# Fitting an antibody Fv to a basic site on a DsrE/DsrF family protein

Lysine and arginine make awkward partners: their tips are charged, but their long stems are greasy. This site, on an intracellular sulfur oxidation DsrE/DsrF family protein from Sphingomonadales, spreads both across loops and helices, among prolines, an aspartate and a phenylalanine. A binder has to balance pairing charges against covering nonpolar surface.

Target: MRILIAAIALGFAGASLAQTPAVPSNPTPKDIPGAMERPDPSLRYRILFDVSEPNADKTKPHQTLRRAAAMLNAMAANGVRPAAGDIAIVVHGAPDVNLLTDAAHQKRFGTPNPSRQLLEDLAKAGVSVRICGQSYLGHGYARDELHPAVQLDLMAMTTIANLMARGYGVVRDD

Starting Fv: VH: EVKLEESGGGLVQPGGSMKLSCVASGFTKKDYVVNWVRQSPEKGLEWVAEIDIDEYFEVTYYAESVKGRFTISSDKSKRSVYLQMNNLRAEDTGIYFCSLTILDLDYWGQGTLVTVSS VL: QAVVTQESALTTSPGETVTLTCRSSTGAVISSLPVNWVQEKPDHLFTGLIGGGNNRVPGVPARFSGSLIGDKAALTITGAQTDDEAIYFCALSFPDGRVFGGGTKLTVL

This is the structural model for those sequences.
């Protein structure tokens, strides 16, 4: 009888934690009552996003950053919070601009970086954001123009290969 | 072929409410933007509100002149976007258009007239 | 907030090339700022023309093109036709909304 009270309290605490968004600056996807496949708290998620498409809308955060945040928020709503570094975003090519500081983006493009706040919130949620040094430096960007939350890697292809060898699944967002 | 159909306009007194609808069809993209734009003789074309629709979520934006009074929403299952207009004023009178943006290209509906008059 | 300025009126003749311009009070119109062009015909018939700099909406004739000229966005009609007589609006997209110009009335005599 004494143990039964503790179990009820844990159940209520678990439900409360599941409603806090992992990335508050991005909307949480609407719940689907009766959905069969849901984020599973018994799994260890190691996911990388391979990002090379240009922004669909240059005035807004990059669509793949928004979708990665949405995935994290859907996971959180179902009691799943991946460990730091288990979700990675690897950027190369045209979308490199999304990883600039506001100052650098303002100087080069005339606006603050539309992705800056979301990038910071993803990093705060434990997402590992990496940029391809070949494409970033190849575009002529300086090292101090890169947002400090972003890790500068040698080459996106070798980063992706390393993460896959460590058991990461690849998500490509068309 | 992309098609847009607005409805719900009419005559309403100041302080009243009205809900506009926009049905959009003829495209398969799951990411798109719908804007409400109004036209009046006094102000020309004036942007009113935007809903940025992603497959997994949506984000809304409003002109300063309508913030707190207007609400844009969607029902993806009906390919519909709505504009709930509350506390209407005479300056809200105009022809209201929905405009769909896919891959930077705009498509326009035929408009629905809203008249705010006592 | 931003003000978008267009010529109030322009006159051209059939077969001539005419260029309409669009500028922002917040600075130069550059390739990173989305620009859309739309045509209004009677009675309040709006047709999208150009988006993404120089991409035509399907069905828009090839004589319509978009560009940047100096610090402005431009819509060029190469070989104007009498049925091109209309009002032409540009729209600039900012992170927090769109701003339309006042429109250019194009007369084709």
């Amino acid at each position: 009888m004494r143990i039964l009270i503790a179990a009820i309290a844990l159940g209520f605490a678990g439900a409360s934690l599941a409603q806090t968004p992992a990335v508050p600056s991005n909307p949480t996807p609407k719940d689907i009552p009766g959905a069969m496949e849901r984020p599973d708290p018994s799994l260890r998620y190691r996911i990388l996003f391979d990002v090379s498409e240009p922004n669909a809308d240059k005035t807004k955060p990059h669509q793949t950053l928004r979708r990665a945040a949405a995935m994290l928020n859907a996971m959180a709503a179902n009691g799943v919070r991946p460990a730091a570094g288990d979700i990675a975003i690897v950027v190369h090519g045209a979308p490199d601009v999304n990883l600039l500081t506001d100052a650098a983006h303002q100087k080069r493009f005339g606006t603050p970086n539309p992705s800056r706040q979301l990038l910071e919130d993803l990093a705060k949620a434990g997402v590992s954001v990496r940029i391809c040094g070949q494409s970033y430096l190849g575009h002529g960007y300086a090292r101090d123009e890169l947002h400090p939350a972003v890790q500068l890697d040698l080459m996106a292809m070798t980063t992706i290969a390393n993460l896959m060898a460590r058991g990461y699944g690849v998500v490509r967002d068309d | 072929e992309v098609k847009l159909e607005e409805s719900g306009g009419g005559l309403v007194q100041p302080g009243g409410s009205m809900k506009l609808s926009c049905v959009a069809s003829g495209f398969t993209k799951k990411d798109y933007v719908v804007n409400w734009v109004r036209q009046s003789p006094e102000k020309g074309l004036e942007w009113v509100a935007e809903i940025d629709i992603d497959e997994y979520f949506e984000v809304t934006y409003y002109a300063e002149s309508v913030k707190g009074r207007f609400t844009i929403s969607s029902d993806k299952s009906k390919r519909s976007v709505y504009l709930q207009m509350n506390n209407l004023r005479a300056e809200d009178t105009g022809i209201y258009f929905c405009s769909l943006t896919i891959l930077d290209l705009d498509y326009w509906g035929q408009g629905t007239l809203v008249t705010v008059s006592s | 907030q931003a003000v978008v300025t267009q010529e109030s009126a322009l006159t051209t003749s059939p077969g001539e090339t005419v260029t309409l311009t669009c500028r922002s009070s917040t600075g130069a119109v550059i390739s990173s700022l989305p620009v859309n062009w739309v045509q209004e015909k009677p009675d309040h018939l709006f047709t999208g023309l150009i988006g993404g700099g120089n991409n035509r909406v399907p069905g828009v004739p090839a004589r319509f093109s978009g560009s940047l000229i100096g610090d402005k966005a431009a819509l060029t009609i190469t070989g104007a036709q009498t049925d091109d007589e209309a009002i032409y609006f540009c729209a600039l997209s900012f992170p927090d909304g769109r701003v339309f110009g006042g429109g250019t009335k194009l007369t084709v005599l």

All structures and binding effects here are model predictions, and experiments might show otherwise. Heavy and light chain residues carry the prefixes H: and L:, target residues carry none, and numbering runs sequentially along each chain. Each mutant is built on and compared with the template, the best design so far.

## The CDR-H1 and CDR-H2 face

Applied to the starting design, H:V33L is predicted to favor binding strongly. The valine in CDR-H1 has no steady contact, while the longer leucine just brushes D57 and K60. Elsewhere, L:I30 picks up G110, L:P95 forms a backbone hydrogen bond to K60, and framework residue H:Y61 leaves K60. So light a touch hardly explains the gain, which may come from the interface settling differently. This mutant becomes the template.

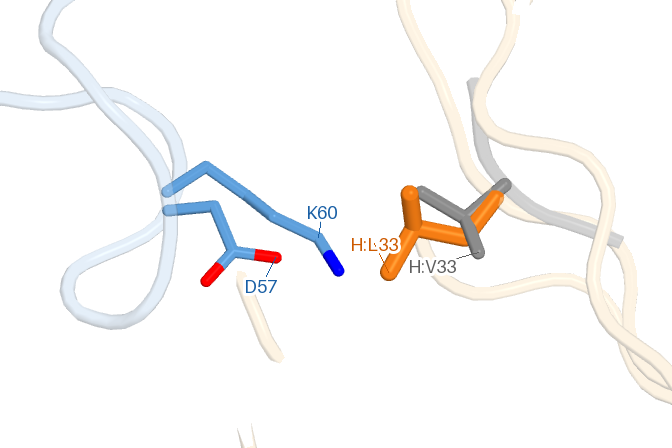
H:V33L near D57 and K60, with the old side chain in gray, the new one in orange and target residues in blue. Here and below, any dashes link polar atoms that lie close in one sampled model; the text counts only contacts that most of the models share.

The computed consequence of H:F57L is greatly weakened binding. The CDR-H2 phenylalanine lies against P27, R66 and A70; with leucine, no reliable pose emerges. Leucine is also hydrophobic, so the ring's broad, flat face is probably what suits this patch. The template is unchanged.

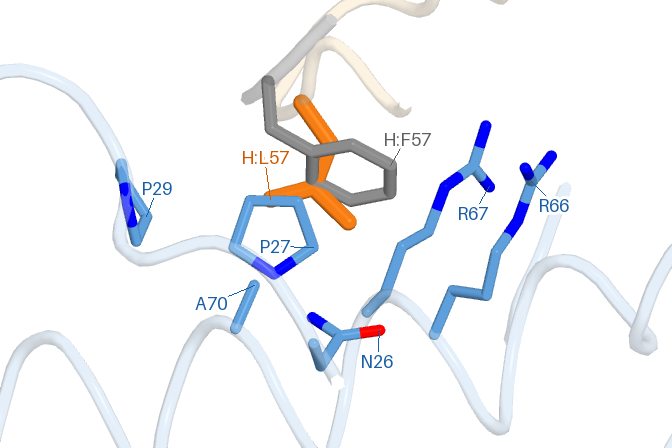
H:F57L with P27, R66, A70 and neighboring target residues.

## CDR-L1 and the loop from A56 to K60

Checked in silico, H:L103M with L:P34Y looks like a binder upgrade. In CDR-H3, methionine reaches A56, where leucine had no lasting partner. In CDR-L1, proline touched only T59, whereas tyrosine spans K58, T59, F109 and T111, plausibly bridging separate stretches of the target. The pose shifts: H:L33 settles onto D57 and K60, H:D104 hydrogen-bonds to the K58 backbone, and L:S32 lets go of F109. The credit cannot be divided, and both swaps enter the template.

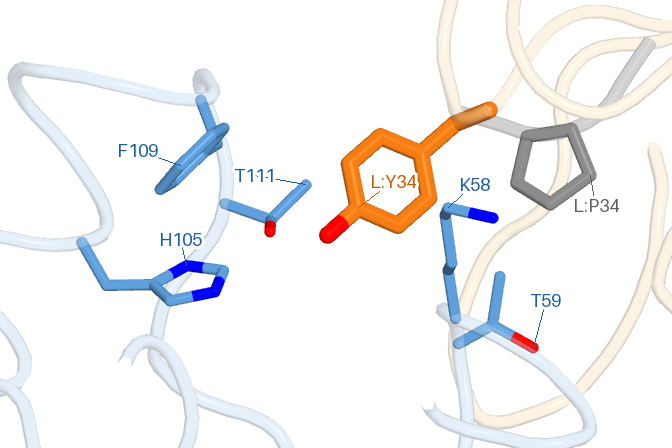
L:P34Y among K58, T59, F109 and T111.

The H:L33E, H:D54I, L:Y34L form of the binder is predicted to grip the target far less tightly, and it cannot be placed with confidence. It puts an acid where leucine met D57, removes the CDR-H2 salt bridge to R67, and gives up the tyrosine ring. Any of these could be costly. None is kept.

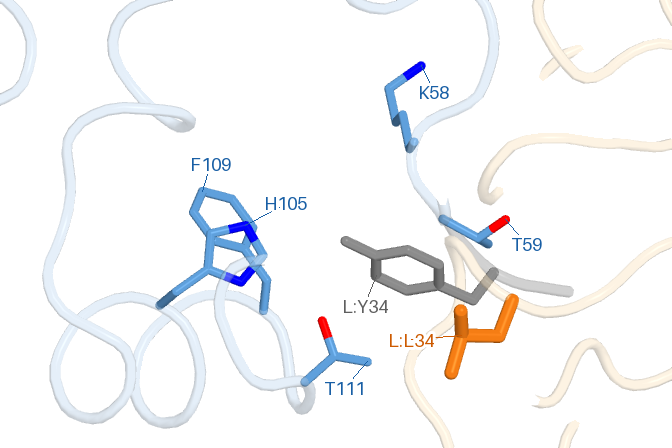
L:Y34L beside K58, T59, F109 and T111.

For the H:L33V, H:D52E mutant, binding probably deteriorates. Valine keeps D57 but loses K60. The CDR-H2 glutamate preserves the aspartate's salt bridge to R66 and adds packing on K60 and R66, while H:Y61 and H:F57 also gain contacts. Those additions do not explain a decline; undoing the earlier leucine swap is the likelier cause. The template stands.

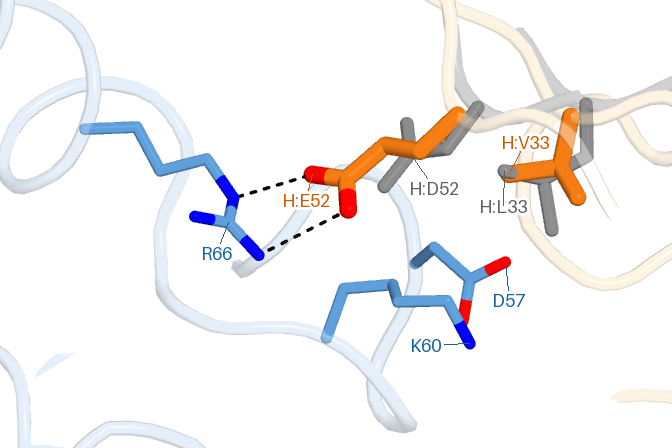
H:D52E and H:L33V with D57, K60 and R66.

Applied to the template, H:K30R, L:L33M and L:Y34H are together predicted to disfavor binding heavily. The CDR-H1 lysine only grazed R67 and D174, but L:L33 rested on K58 and F109 beside the tyrosine. The mutant has no dependable pose. Disturbing these CDR-L1 neighbors may be the trouble, though nothing isolates it, and the swaps are dropped.

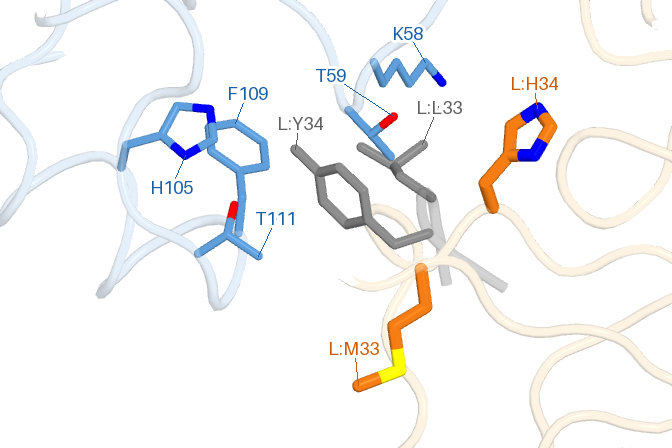
L:Y34H and L:L33M near K58, T59, F109 and T111.

## Heavy chain acids and their basic partners

The modelled consequence of H:D31N, H:D54S and H:F57T is much weaker binding. Both aspartates had paired with R67. Asparagine instead leans on Q63, serine scarcely reaches R66, and H:E55 takes over the R67 salt bridge. Threonine touches P27 and P29 but leaves R66 and A70. Since replacing H:F57 alone was already damaging, the missing ring is a reasonable suspect. The template stays.

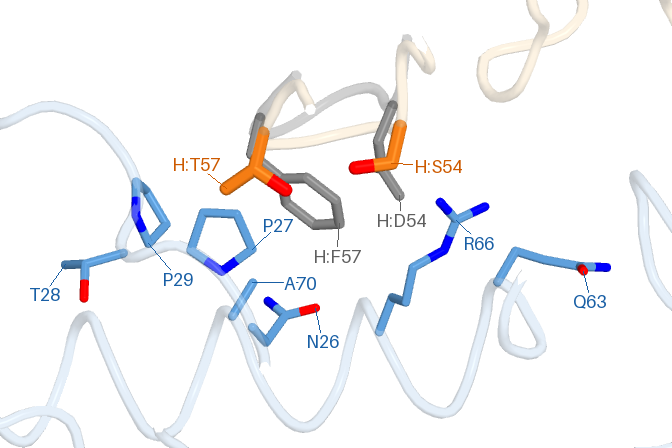
H:F57T and H:D54S facing P27, P29, R66 and A70.

Checked in silico, H:E50L looks like a downgrade. The CDR-H2 glutamate forms a salt bridge with K60, and leucine finds no stable contact. This single swap suggests that the position needs to meet the lysine's charge, so glutamate is retained.

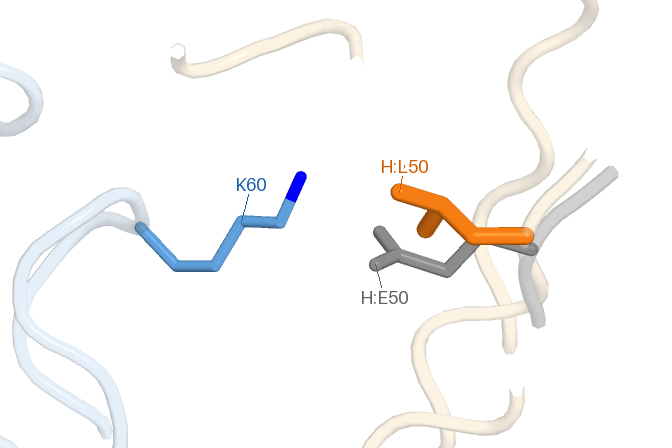
H:E50L opposite K60.

The H:L33A, H:D54G, L:P95A form is expected to hold the target much more loosely, and its placement is uncertain. The trimmed residues had packed on D57 and K60, paired with R67, and hydrogen-bonded from the CDR-L3 backbone to K60, respectively. Lost packing and floppier loops could both contribute. The mutant is set aside.

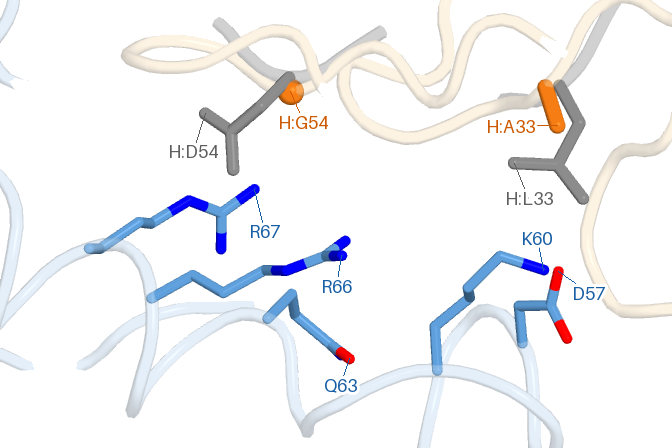
H:D54G and H:L33A with D57, K60, R66 and R67.

For the H:D31G, H:D104N mutant, binding probably deteriorates sharply. Glycine gives up A56 and the R67 salt bridge. In CDR-H3, asparagine keeps the hydrogen bond to the K58 backbone and replaces an uncomfortable like-charge approach to D57 with a hydrogen bond, but loses the K58 salt bridge. H:L33 also slips off D57, and L:I30 off F109. Relieving the repulsion apparently does not repay these losses, and neither swap is adopted.

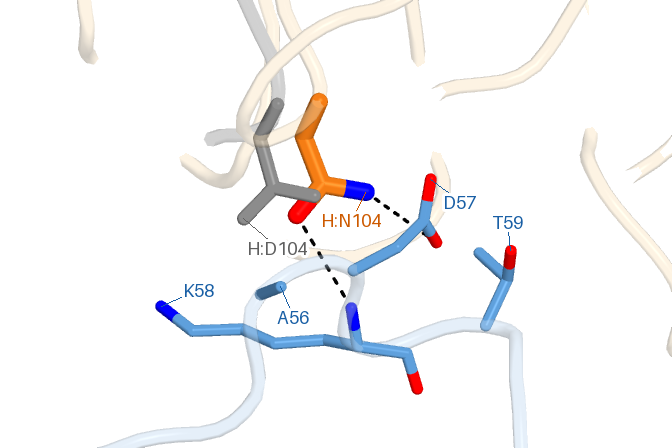
H:D104N beside A56, D57, K58 and T59.

Applied alone to the template, H:D104H is predicted to disfavor binding severely, leaving no trustworthy pose. Histidine is bulkier than aspartate and cannot offer K58 a negative charge. A compact acid seems valuable here despite nearby D57, and it remains.

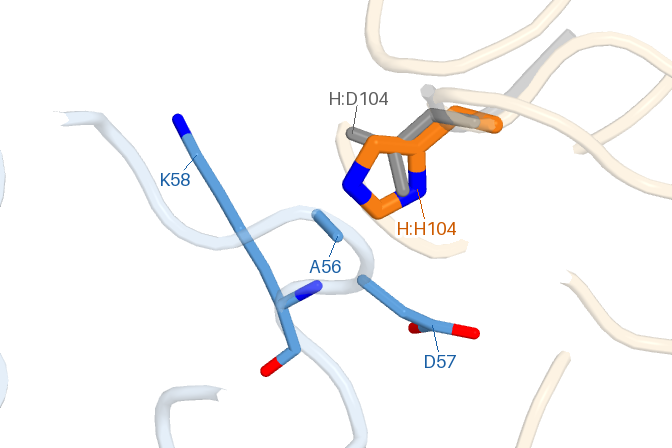
H:D104H near A56, D57 and K58.

The predicted consequence of H:D104M with L:L33F is weakened binding. Methionine rests on D57 but forfeits both the salt bridge and the backbone hydrogen bond to K58. Phenylalanine keeps the leucine's K58 contact without reaching F109, and H:L33 loses D57. The result again fits a preference for aspartate opposite K58. The template carries on unaltered.

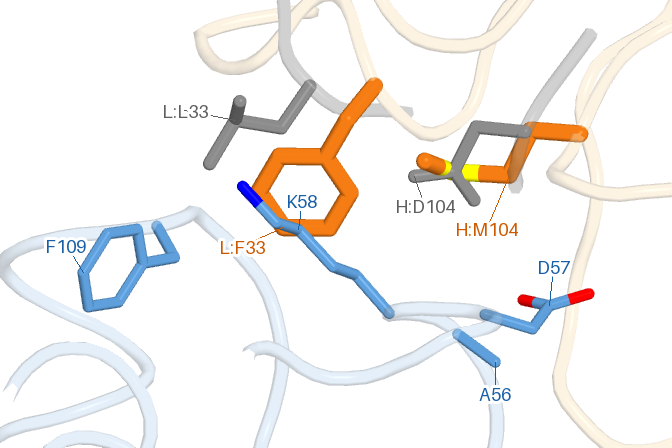
H:D104M and L:L33F with D57, K58 and F109.

## CDR-H1 and the light chain loops

Checked in silico, the combination of H:D31H, H:D54E and L:S31Y looks like a step down. Histidine keeps A56 but loses the R67 salt bridge, while glutamate pairs with both R66 and R67. The CDR-L1 tyrosine touches F109 as serine did, but L:I30 and L:L33 both leave that ring, perhaps crowded out. An extra salt bridge does not ensure a better design, and the template holds.

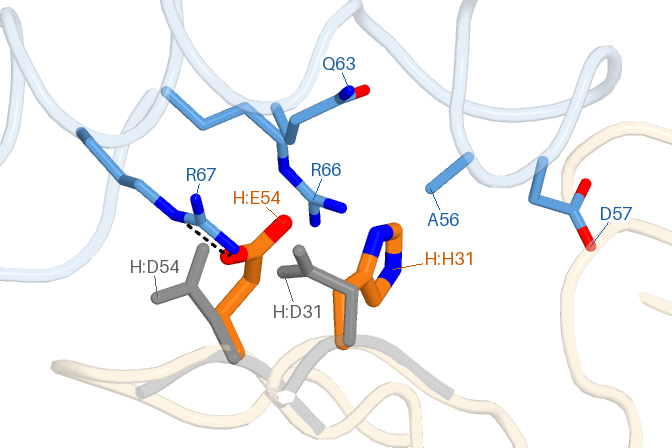
H:D31H and H:D54E among A56, D57, Q63, R66 and R67.

The H:D31W, L:L33Q, L:P95T form is predicted to grip the target more tightly. Tryptophan surrenders the R67 salt bridge but spreads over A56, D57, K60, Q63 and R66. Glutamine keeps K58 and releases F109. Threonine retains the backbone hydrogen bond to K60 and adds a bond to the T59 backbone. H:D54 leaves R67 and pairs with R66, H:L33 loses D57, and H:F57 gains N26.

The large indole may offer coverage that asparagine, glycine and histidine could not, although the light chain swaps could be just as responsible. All three join the template.

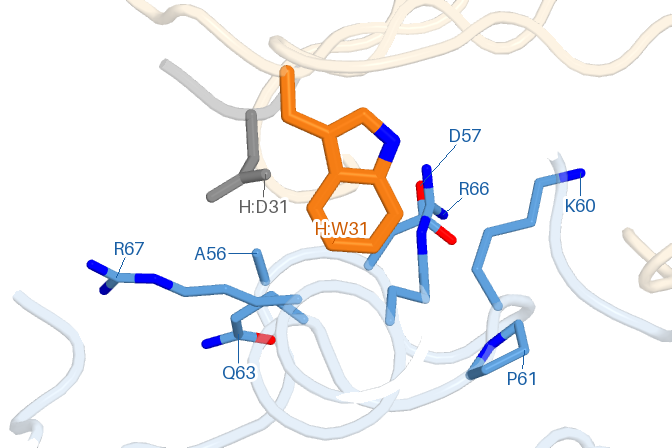
H:D31W amid A56, D57, K60, Q63, R66 and R67.

For the L:S31N, L:G52D, L:T95I mutant, binding probably worsens. Asparagine stays on F109, and the CDR-L2 aspartate forms a salt bridge with K58, which glycine hardly touched. Isoleucine keeps the backbone bond to K60 and reaches P61 and P114, but has no hydroxyl for T59. H:D54 switches from R66 to R67. The lost hydrogen bond may matter, but these mixed changes give no clear explanation. The template is kept.

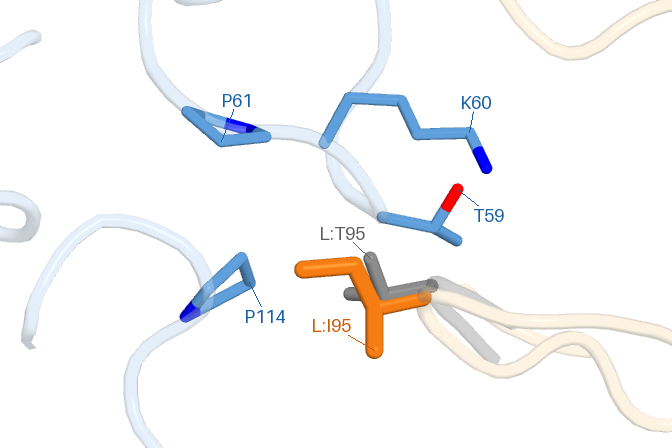
L:T95I with T59, K60, P61 and P114.

Applied to the template, H:V59T, L:S31D and L:Y34N are predicted to disfavor binding strongly, and no convincing pose results. Polar groups replace the CDR-H2 valine on P27 and the tyrosine, which covered K58, T59 and T111 and hydrogen-bonded to T111. A charge also arrives where serine met F109. These changes plausibly suit the nonpolar contacts poorly, and none is carried forward.

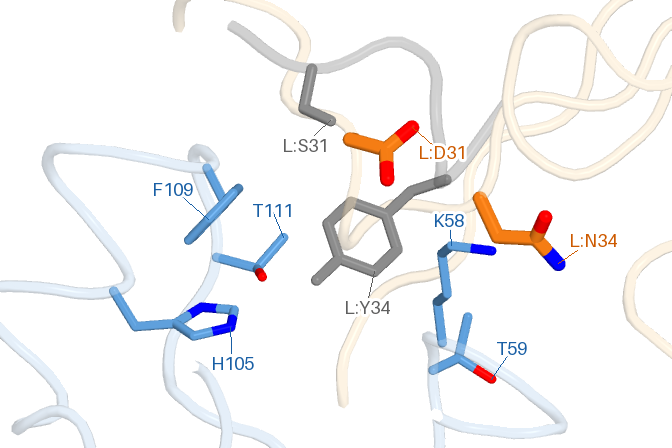
L:Y34N and L:S31D near K58, T59, F109 and T111, with the mutant laid onto the template's pose.

## The whole interface

The best design carries H:D31W, H:V33L, H:L103M, L:L33Q, L:P34Y and L:P95T. It is predicted to bind far better than the starting Fv, with a confidently modelled interface.

Final Fv: VH: EVKLEESGGGLVQPGGSMKLSCVASGFTKKWYLVNWVRQSPEKGLEWVAEIDIDEYFEVTYYAESVKGRFTISSDKSKRSVYLQMNNLRAEDTGIYFCSLTIMDLDYWGQGTLVTVSS VL: QAVVTQESALTTSPGETVTLTCRSSTGAVISSQYVNWVQEKPDHLFTGLIGGGNNRVPGVPARFSGSLIGDKAALTITGAQTDDEAIYFCALSFTDGRVFGGGTKLTVL

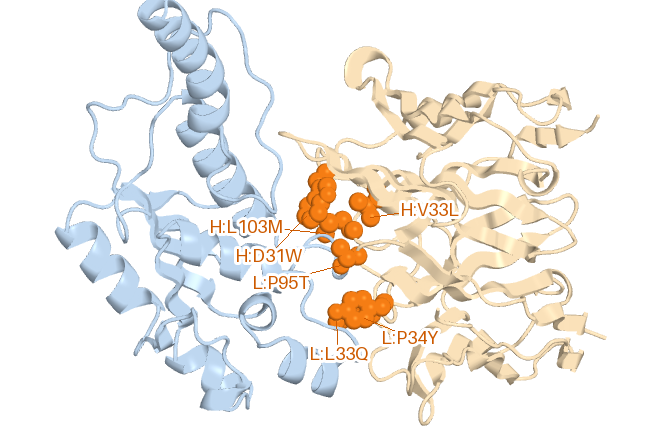
The final complex, with the target in pale blue, the binder in pale orange and side chains that differ from the start as orange spheres.

The predictions favor acids at specific basic residues: H:E50 at K60 and H:D104 at K58, with H:D52 and H:D54 both meeting R66. Around these they favor nonpolar cover, from the H:F57 ring over P27, R66 and A70 and from leucine at H:33 beside K60. Single swaps support H:L33, H:E50, H:F57 and H:D104.

Support for the rest comes only from combined swaps. It points to broad aromatics at H:31 and L:34, methionine at H:103 against A56, and a hydroxyl at L:95 for the T59 backbone, while L:I30 and L:S31 cover F109.

The predictions argue against shrinking the rings or H:L33, and against neutralizing the partners of K58 and K60. They also caution against judging by salt bridges alone: mutants that add one can fall behind, and the best design does without those to R67.